Designing a minibinder for a Yersinia DUF930 domain-containing protein

The target is a DUF930 domain-containing protein from Yersinia: MRLPVKHNIWLLLLFVNQLIASEPPPLTAGIQTRIDVAISQLYRAEERQIAIRWDNAKKVSEFICRPAALAEIQSKDFLKADRVFLGDNNQDSLSLTGQYHLTGSGEVRADNIWHDFTFQCDIDPVKGIVTYFNIILLP

The binder starts as: MPDRLDLGGDFSAYDLAVKLAERLGVTDPHELAIAMVAVLSEREIRRLILSPKDKDGNVIPVDSIDDIPEETLDKLAEAFRKKIAEEIAANKK

Structure prediction before any mutation:
Amino acid sequence: MRLPVKHNIWLLLLFVNQLIASEPPPLTAGIQTRIDVAISQLYRAEERQIAIRWDNAKKVSEFICRPAALAEIQSKDFLKADRVFLGDNNQDSLSLTGQYHLTGSGEVRADNIWHDFTFQCDIDPVKGIVTYFNIILLP
Amino acid sequence: MPDRLDLGGDFSAYDLAVKLAERLGVTDPHELAIAMVAVLSEREIRRLILSPKDKDGNVIPVDSIDDIPEETLDKLAEAFRKKIAEEIAANKK
């Protein structure tokens, strides 16, 4: 006998709501504003729901650090880089310290080859813009 | 500012969910898009989607949703089924 899909979806939605209610302290106003604007510009409601549920480290990674990362990587190490990603959707991939210092793992694609790295991203807490970004390639 | 969550292939997470809905027996891709991104490793999705390999091991370029090989979609659907089963089992503990 299969469990009804409707009941399992309902329970999952209740679980997700509990996670949202226990969010950590807010980011600085400047950083939060940039993230809020970026989320509001997502065309699909489903994708806005996905982004809203991310923790602060993931939000900072996706909406603050990643937009600056490709240009920095192209200028320093990988002129032909065309895709860069920071972190994953698990808690061990990113660490946000002091609300404006992000570290973690990432990957860059150049010439259809993926290269793994660790990274550091520092953010101006007033303006919410990246002030420092660097990678260290992994073996 | 981008207007979609970028999985790296010039298509959105929702576009991918539409492609997977048939394989998973899901008629409504809206809930699938949310669940897929919540439970699957984004890194594994990217490696499967953006660097799929042919039978000889050569990388196949993927620049649009229609470039994704059927075998890649099958692997992703199986990964999703496995993760959902694990989440259901974990929630019973």
């Amino acid at each position: 006998m299969r469990l009804p899909v409707k009941h399992n979806i309902w329970l999952l939605l209740l679980f997700v709501n509990q996670l949202i209610a226990s969010e950590p302290p807010p980011l600085t106003a400047g950083i939060q504003t940039r993230i809020d604007v970026a989320i509001s510009q997502l065309y699909r409601a489903e994708e806005r729901q996905i982004a809203i549920r991310w923790d602060n480290a993931k939000k900072v990674s996706e909406f603050i650090c990643r937009p600056a990362a490709l240009a920095e990587i192209q200028s320093k190490d990988f002129l032909k880089a065309d895709r860069v990603f920071l972190g994953d959707n698990n808690q061990d991939s990113l660490s946000l310290t002091g609300q404006y210092h992000l570290t973690g793992s990432g990957e860059v694609r150049a010439d259809n080859i993926w290269h793994d790295f660790t990274f550091q991203c520092d953010i101006d807490p007033v303006k919410g813009i990246v002030t420092y970004f660097n990678i260290i390639l992994l073996p | 500012m981008p207007d979609r969550l970028d999985l790296g292939g010039d298509f959105s997470a929702y576009d991918l969910a539409v492609k997977l809905a048939e394989r998973l027996g899901v008629t409504d891709p809206h809930e699938l898009a949310i669940a897929m991104v919540a439970v699957l490793s984004e890194r594994e999705i990217r490696r499967l989607i953006l660097s799929p390999k042919d039978k000889d091991g050569n990388v196949i370029p993927v620049d649009s949703i229609d470039d994704i090989p059927e075998e890649t979609l099958d692997k992703l659907a199986e990964a999703f089924r496995k993760k959902i089963a694990e989440e259901i089992a974990a929630n019973k503990k």

Every structure and every change in binding described here is a computed prediction rather than a measurement.

1. Will Y14W and V39H let the binder engage the target more strongly? No, it is predicted to engage less strongly. In the starting design, binder Y14 in helix 1 rests against target R44 and E46 and makes a backbone hydrogen bond to target E47, while binder V39 in helix 2 only grazes target N89. The mutant cannot be placed reliably on the target. Either larger side chain might fit poorly, but their effects cannot be separated. The starting design remains the parent, the best design so far and the one mutated next.

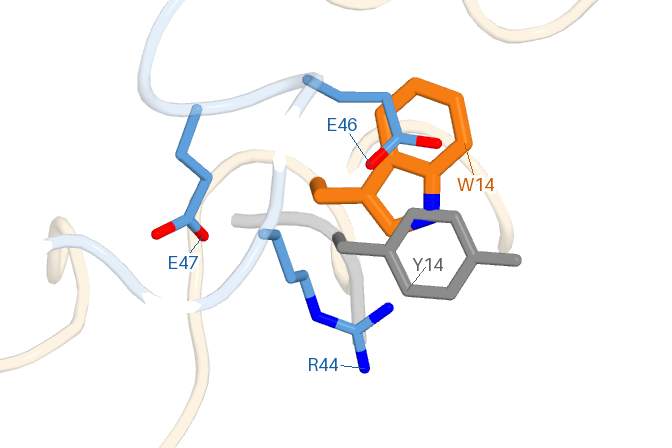
Binder mutation Y14W, with the old side chain in gray, the new one in orange, and target R44, E46 and E47 in blue. Each close-up shows one of several predicted models, with close polar atoms joined by dashes; only those that persist from model to model count as bonds in the text.

2. Does the mutant with R4G and S41N hold on to the target more tightly? Seemingly yes, by prediction. Binder loop position 4 makes little contact before or after. In helix 2, binder S41 hydrogen bonds to target D88; the longer N41 bonds to target K58 instead, lies against D88 and N89, and pairs its backbone with that of N89. The pose shifts, adding contacts at binder R43 and L50 and removing backbone hydrogen bonds at D3, A13 and Y14. An amide may suit this polar patch, though glycine's flexibility could also contribute. Both mutations pass into the parent.

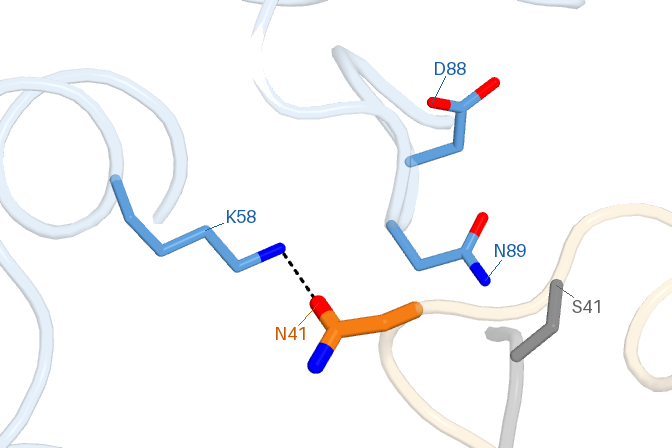
S41N beside target K58, D88 and N89, with the old binder laid onto the new pose.

3. Could Y14F and R46P give the binder a tighter hold on the target? No, the predicted hold is far looser. In the parent, binder Y14 touches target R44, while binder R46 in helix 3 lies against target F85, hydrogen bonds to the G87 backbone and forms a salt bridge with E107. No dependable pose emerges for the mutant. Proline cannot make arginine's polar contacts and may distort the helix, which makes it the likelier cause.

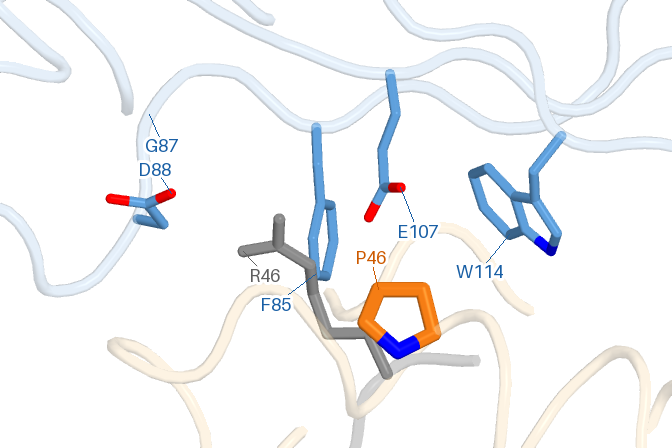
R46P with target F85, G87, D88, E107 and W114.

4. In which direction do L5F and R46Y shift affinity for the target? Downward; predicted affinity drops sharply. Binder L5, in a loop, nestles against target L42, E47 and W54, where phenylalanine may be too bulky. Tyrosine at binder position 46 has no positive charge to offer target E107. Both explanations are inferences, since the mutant's placement is uncertain, and neither mutation is kept.

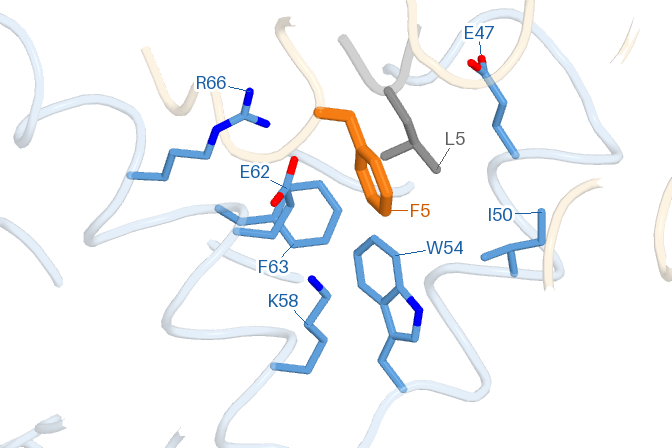
L5F among target E47, I50, W54, K58, E62, F63 and R66, with the mutant laid onto the parent's pose.

5. Will H30D let the binder engage the target more strongly? Yes, far more strongly in the prediction. Neither histidine nor aspartate at this helix 2 position keeps a steady contact with the target, and the salt bridge from binder R43 to target D88 disappears. The contacts do not explain the gain. H30D joins the parent.

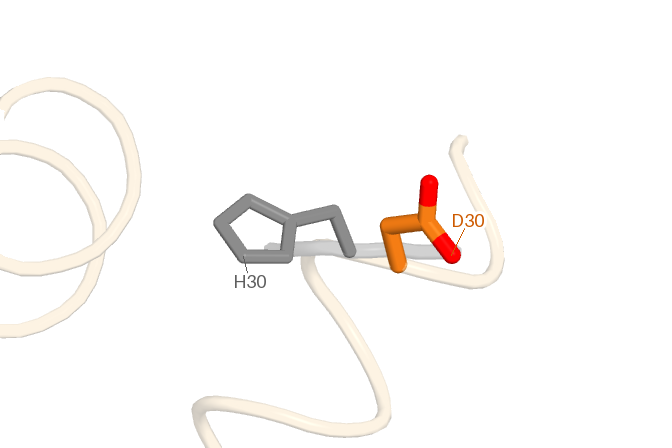
H30D, with no target residue near enough to be drawn.

6. Does the R47W mutant hold on to the target more tightly? Seemingly not; its predicted grip loosens greatly. Binder R47, in helix 3, forms salt bridges with target E107 and D116 and leans on W114. Tryptophan might in principle stack with that ring, but it cannot pair with the acids, and the mutant finds no convincing pose. The lost charge is a plausible reason, and the parent keeps R47.

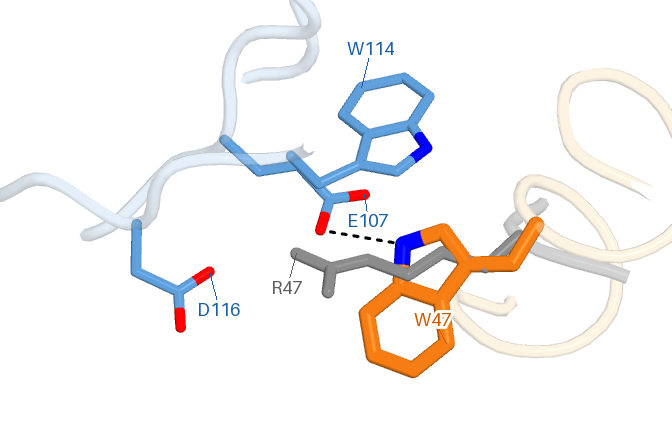
R47W with target E107, W114 and D116.

7. Could R46Q give the binder a tighter hold on the target? No, the modelled hold is far looser. The parent's arginine contacts target F85, G87 and E107, whereas the mutant has no trustworthy placement. Glutamine suits helices and can donate hydrogen bonds, but it is shorter and neutral. This single mutation suggests that the site needs arginine's reach, its charge or both, so R46 stays.

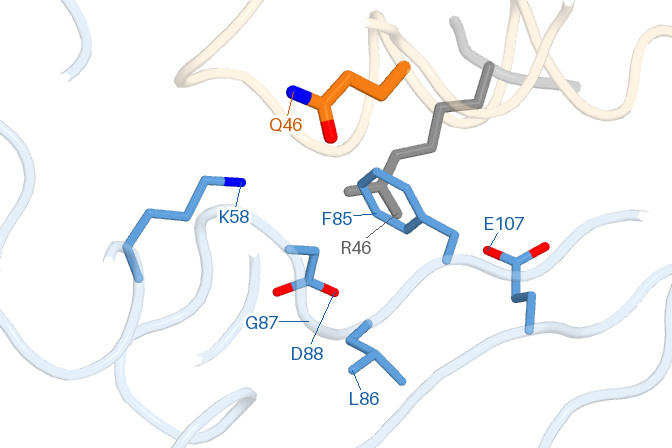
R46Q with target K58, F85, L86, G87, D88 and E107.

8. Which way would you expect R47Y to shift affinity for the target? Downward; computed affinity falls steeply. Binder R47 links target E107 and D116 beside W114, and with tyrosine there the complex cannot be modelled with confidence. Two aromatic replacements have now fared similarly, suggesting that a ring, even one with a hydroxyl, cannot stand in for the salt bridges. The parent is unchanged.

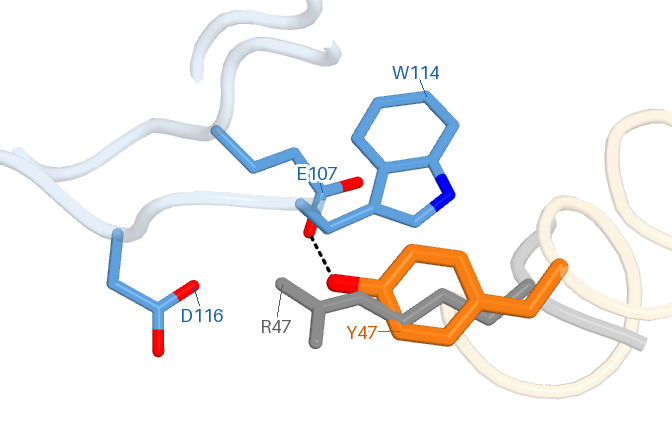
R47Y with target E107, W114 and D116.

9. Will R43M let the binder engage the target more strongly? No, it is expected to engage far less strongly. Binder R43, also in helix 3, forms salt bridges with target E107 and D116. Methionine still touches E107 but makes neither bridge, and binder L5, D6 and L7 lose contacts with target F63, R66 and R83, respectively. A long side chain without charge appears insufficient at this acidic patch, and the parent retains R43.

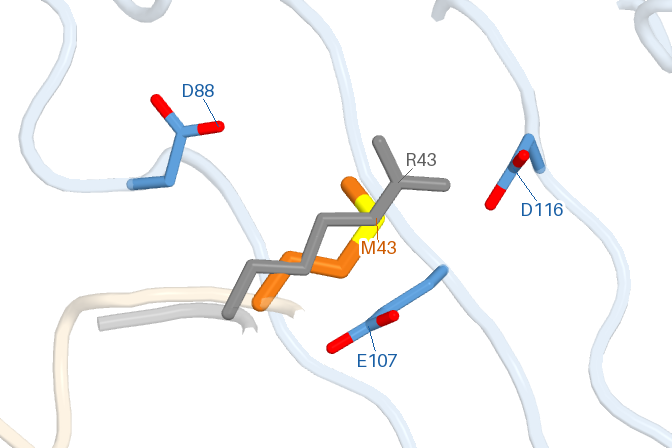
R43M with target D88, E107 and D116.

10. Does the mutant with G9A and R46Q hold on to the target more tightly? Seemingly not; its modelled grip is much looser. Binder G9, in a loop, only brushes target R83, while binder R46 engages target F85, G87 and E107. As with R46Q alone, no reliable pose results. That mutation could account for the loss, and G9A does not rescue it. Both are dropped.

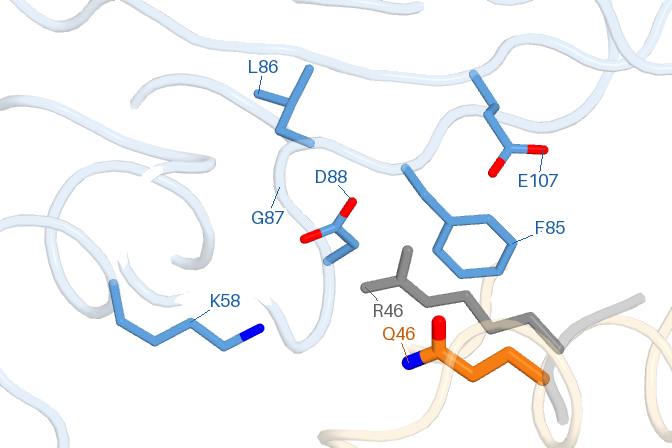
R46Q in the double mutant, with target K58, F85, L86, G87, D88 and E107.

11. Could L50Q give the binder a tighter hold on the target? No, a far looser hold is predicted. Binder L50, at the end of helix 3, sits against target R83, F85 and W114 and makes a backbone hydrogen bond to R109. Glutamine keeps only the W114 contact. The pose shifts, and new contacts at binder D6 and D30 come with losses at L5, D6 and L7. A polar amide probably covers the aromatic surface less well than leucine, which stays in the parent.

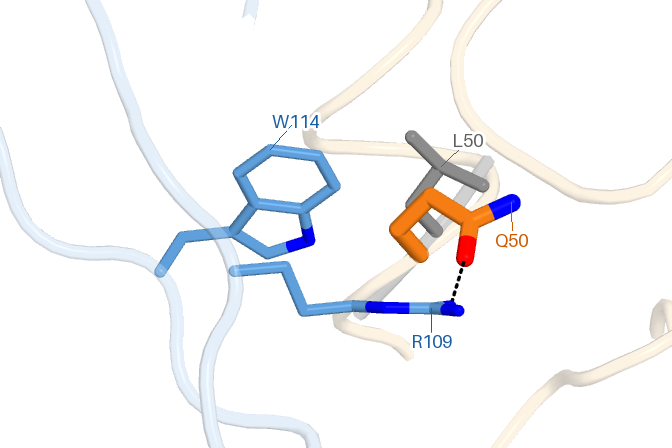
L50Q beside target R109 and W114, with the old binder laid onto the new pose.

12. In which direction does L7E move affinity for the target? Downward; a large drop is predicted. Binder L7, in a loop, rests on target F85 and makes a backbone hydrogen bond to R83. Glutamate gives up both and hardly reaches target R66. Binder V62 also loses its backbone bond to target R109, although binder R43 regains its bridge to target D88. A charge is probably a poor partner for the nonpolar F85 ring. The parent stands.

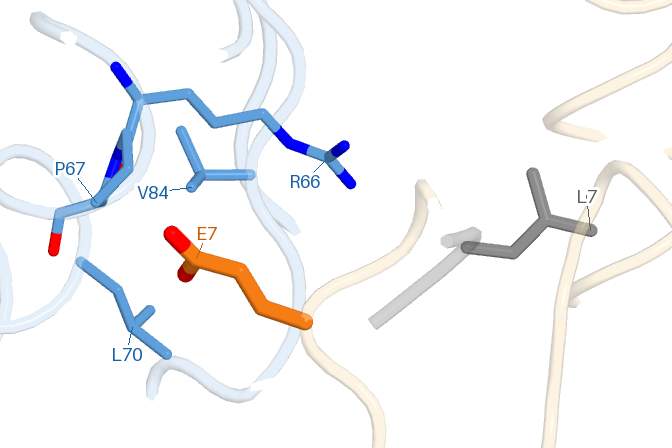
L7E beside target R66, P67, L70 and V84, with the old binder laid onto the new pose.

13. Will A33E and P61K let the binder engage the target more strongly? Yes, stronger engagement is predicted. In helix 2, binder E33 keeps alanine's contact with target I50 and adds a salt bridge to R53. Binder loop residue P61 only skims target N112, whereas K61 lies along target R109 and N112 and forms a salt bridge with D82, despite the like charge of R109. Either new charge pair could underlie the gain, and both mutations enter the parent.

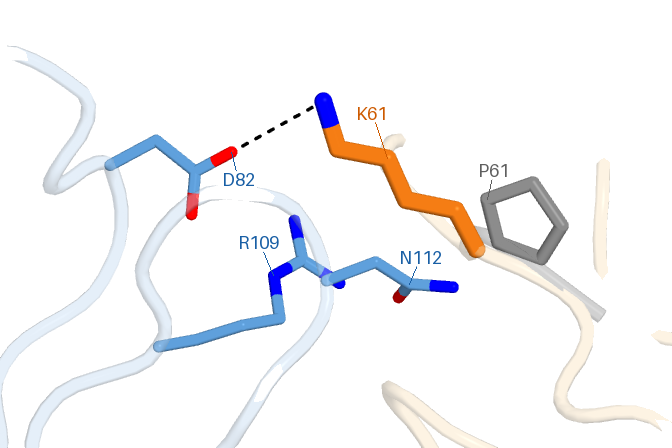
P61K with target D82, R109 and N112.

14. Does the mutant with D3N and I84K hold on to the target more tightly? Seemingly not; its computed grip loosens greatly. Binder loop residue D3 scarcely meets target Q41 and L42, while N3 gains a hydrogen bond between its backbone and that of target Y43. Binder position 84, in helix 4, has no lasting target contact in either form. Elsewhere, binder M36 gains contact with target E46, and binder L50 parts from target R83. These changes hardly explain so large a loss; lysine might instead disturb the binder's own packing. Neither mutation is kept.

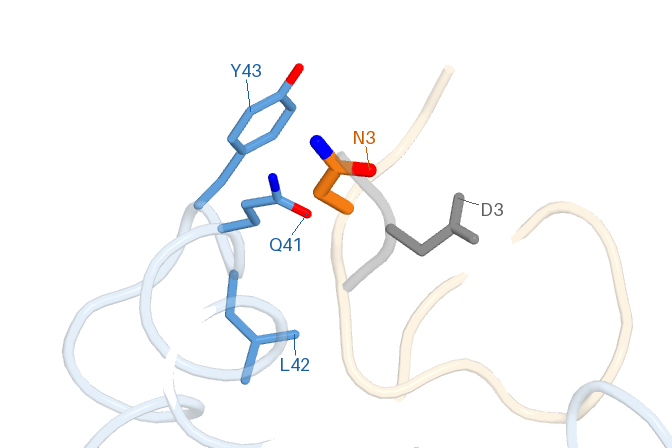
D3N with target Q41, L42 and Y43.

15. Could D6E and R46Y give the binder a tighter hold on the target? No, the expected hold is far looser. Binder loop residue D6 meets target R66 through a salt bridge and a backbone hydrogen bond, and glutamate keeps the charge on a longer arm. Tyrosine again removes the charge that binder R46 offers target E107. The mutant cannot be positioned reliably. Earlier results point toward R46Y, without clearing D6E, and the parent stays as it is.

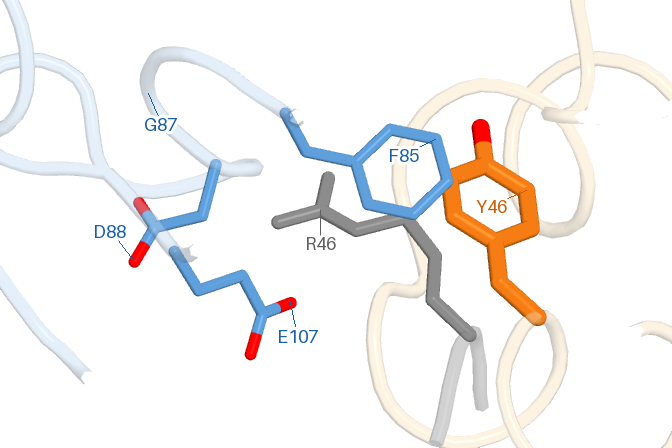
R46Y with target F85, G87, D88 and E107.

16. Which way do D3N and R81K shift affinity for the target? Neither way; predicted affinity is about unchanged. Binder N3 again trades aspartate's faint contacts for a backbone hydrogen bond with target Y43, while binder position 81, in helix 4, makes no steady contact before or after. This suggests that I84K drives the loss in mutant 14, although D3N is never tested alone. The parent is retained.

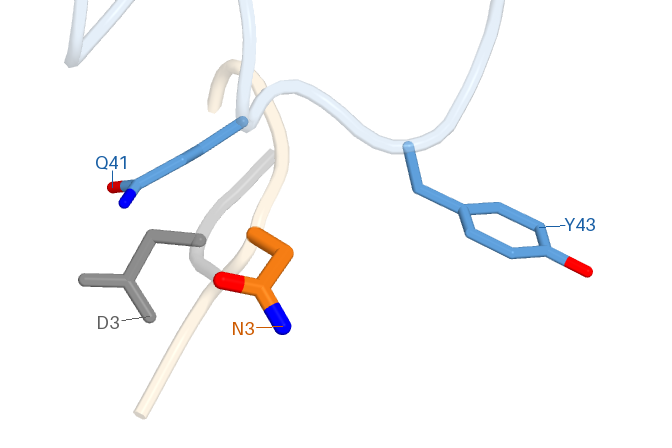
D3N with target Q41 and Y43.

The best design overall carries R4G, H30D, A33E, S41N and P61K. Its interface is confidently modelled, and it is predicted to bind far better than the starting design.

Its sequence is: MPDGLDLGGDFSAYDLAVKLAERLGVTDPDELEIAMVAVLNEREIRRLILSPKDKDGNVIKVDSIDDIPEETLDKLAEAFRKKIAEEIAANKK

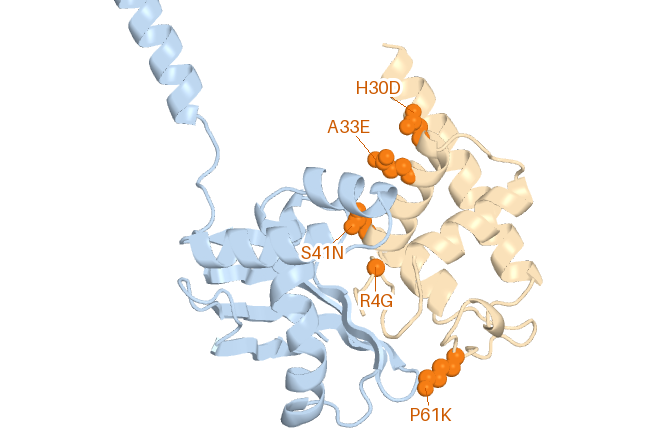
The final complex, with the target in pale blue, the binder in pale orange and the side chains that differ from the start as orange spheres.

Against this target, the predictions favor arginines in binder helix 3: R43 and R47 pair with E107 and D116 on the target's strands, and R46 reaches target E107, F85 and G87. They also favor leucines on the nonpolar surfaces, with binder L50 against target F85 and W114, and binder L7 against target F85. Binder L5 fits among target L42, I50, W54 and F63, though its importance is not tested alone.

Around these positions, the predictions favor complementary polar groups: binder N41 at target K58, binder E33 at target R53 and binder K61 at target D82, each introduced as one of a pair of mutations. They also prefer aspartate to histidine at binder position 30, for reasons the contacts leave open. They disfavor neutral or aromatic replacements for the three arginines, polar or charged replacements for L7 and L50, and possibly a lysine in place of binder I84, even though it makes no steady contact with the target.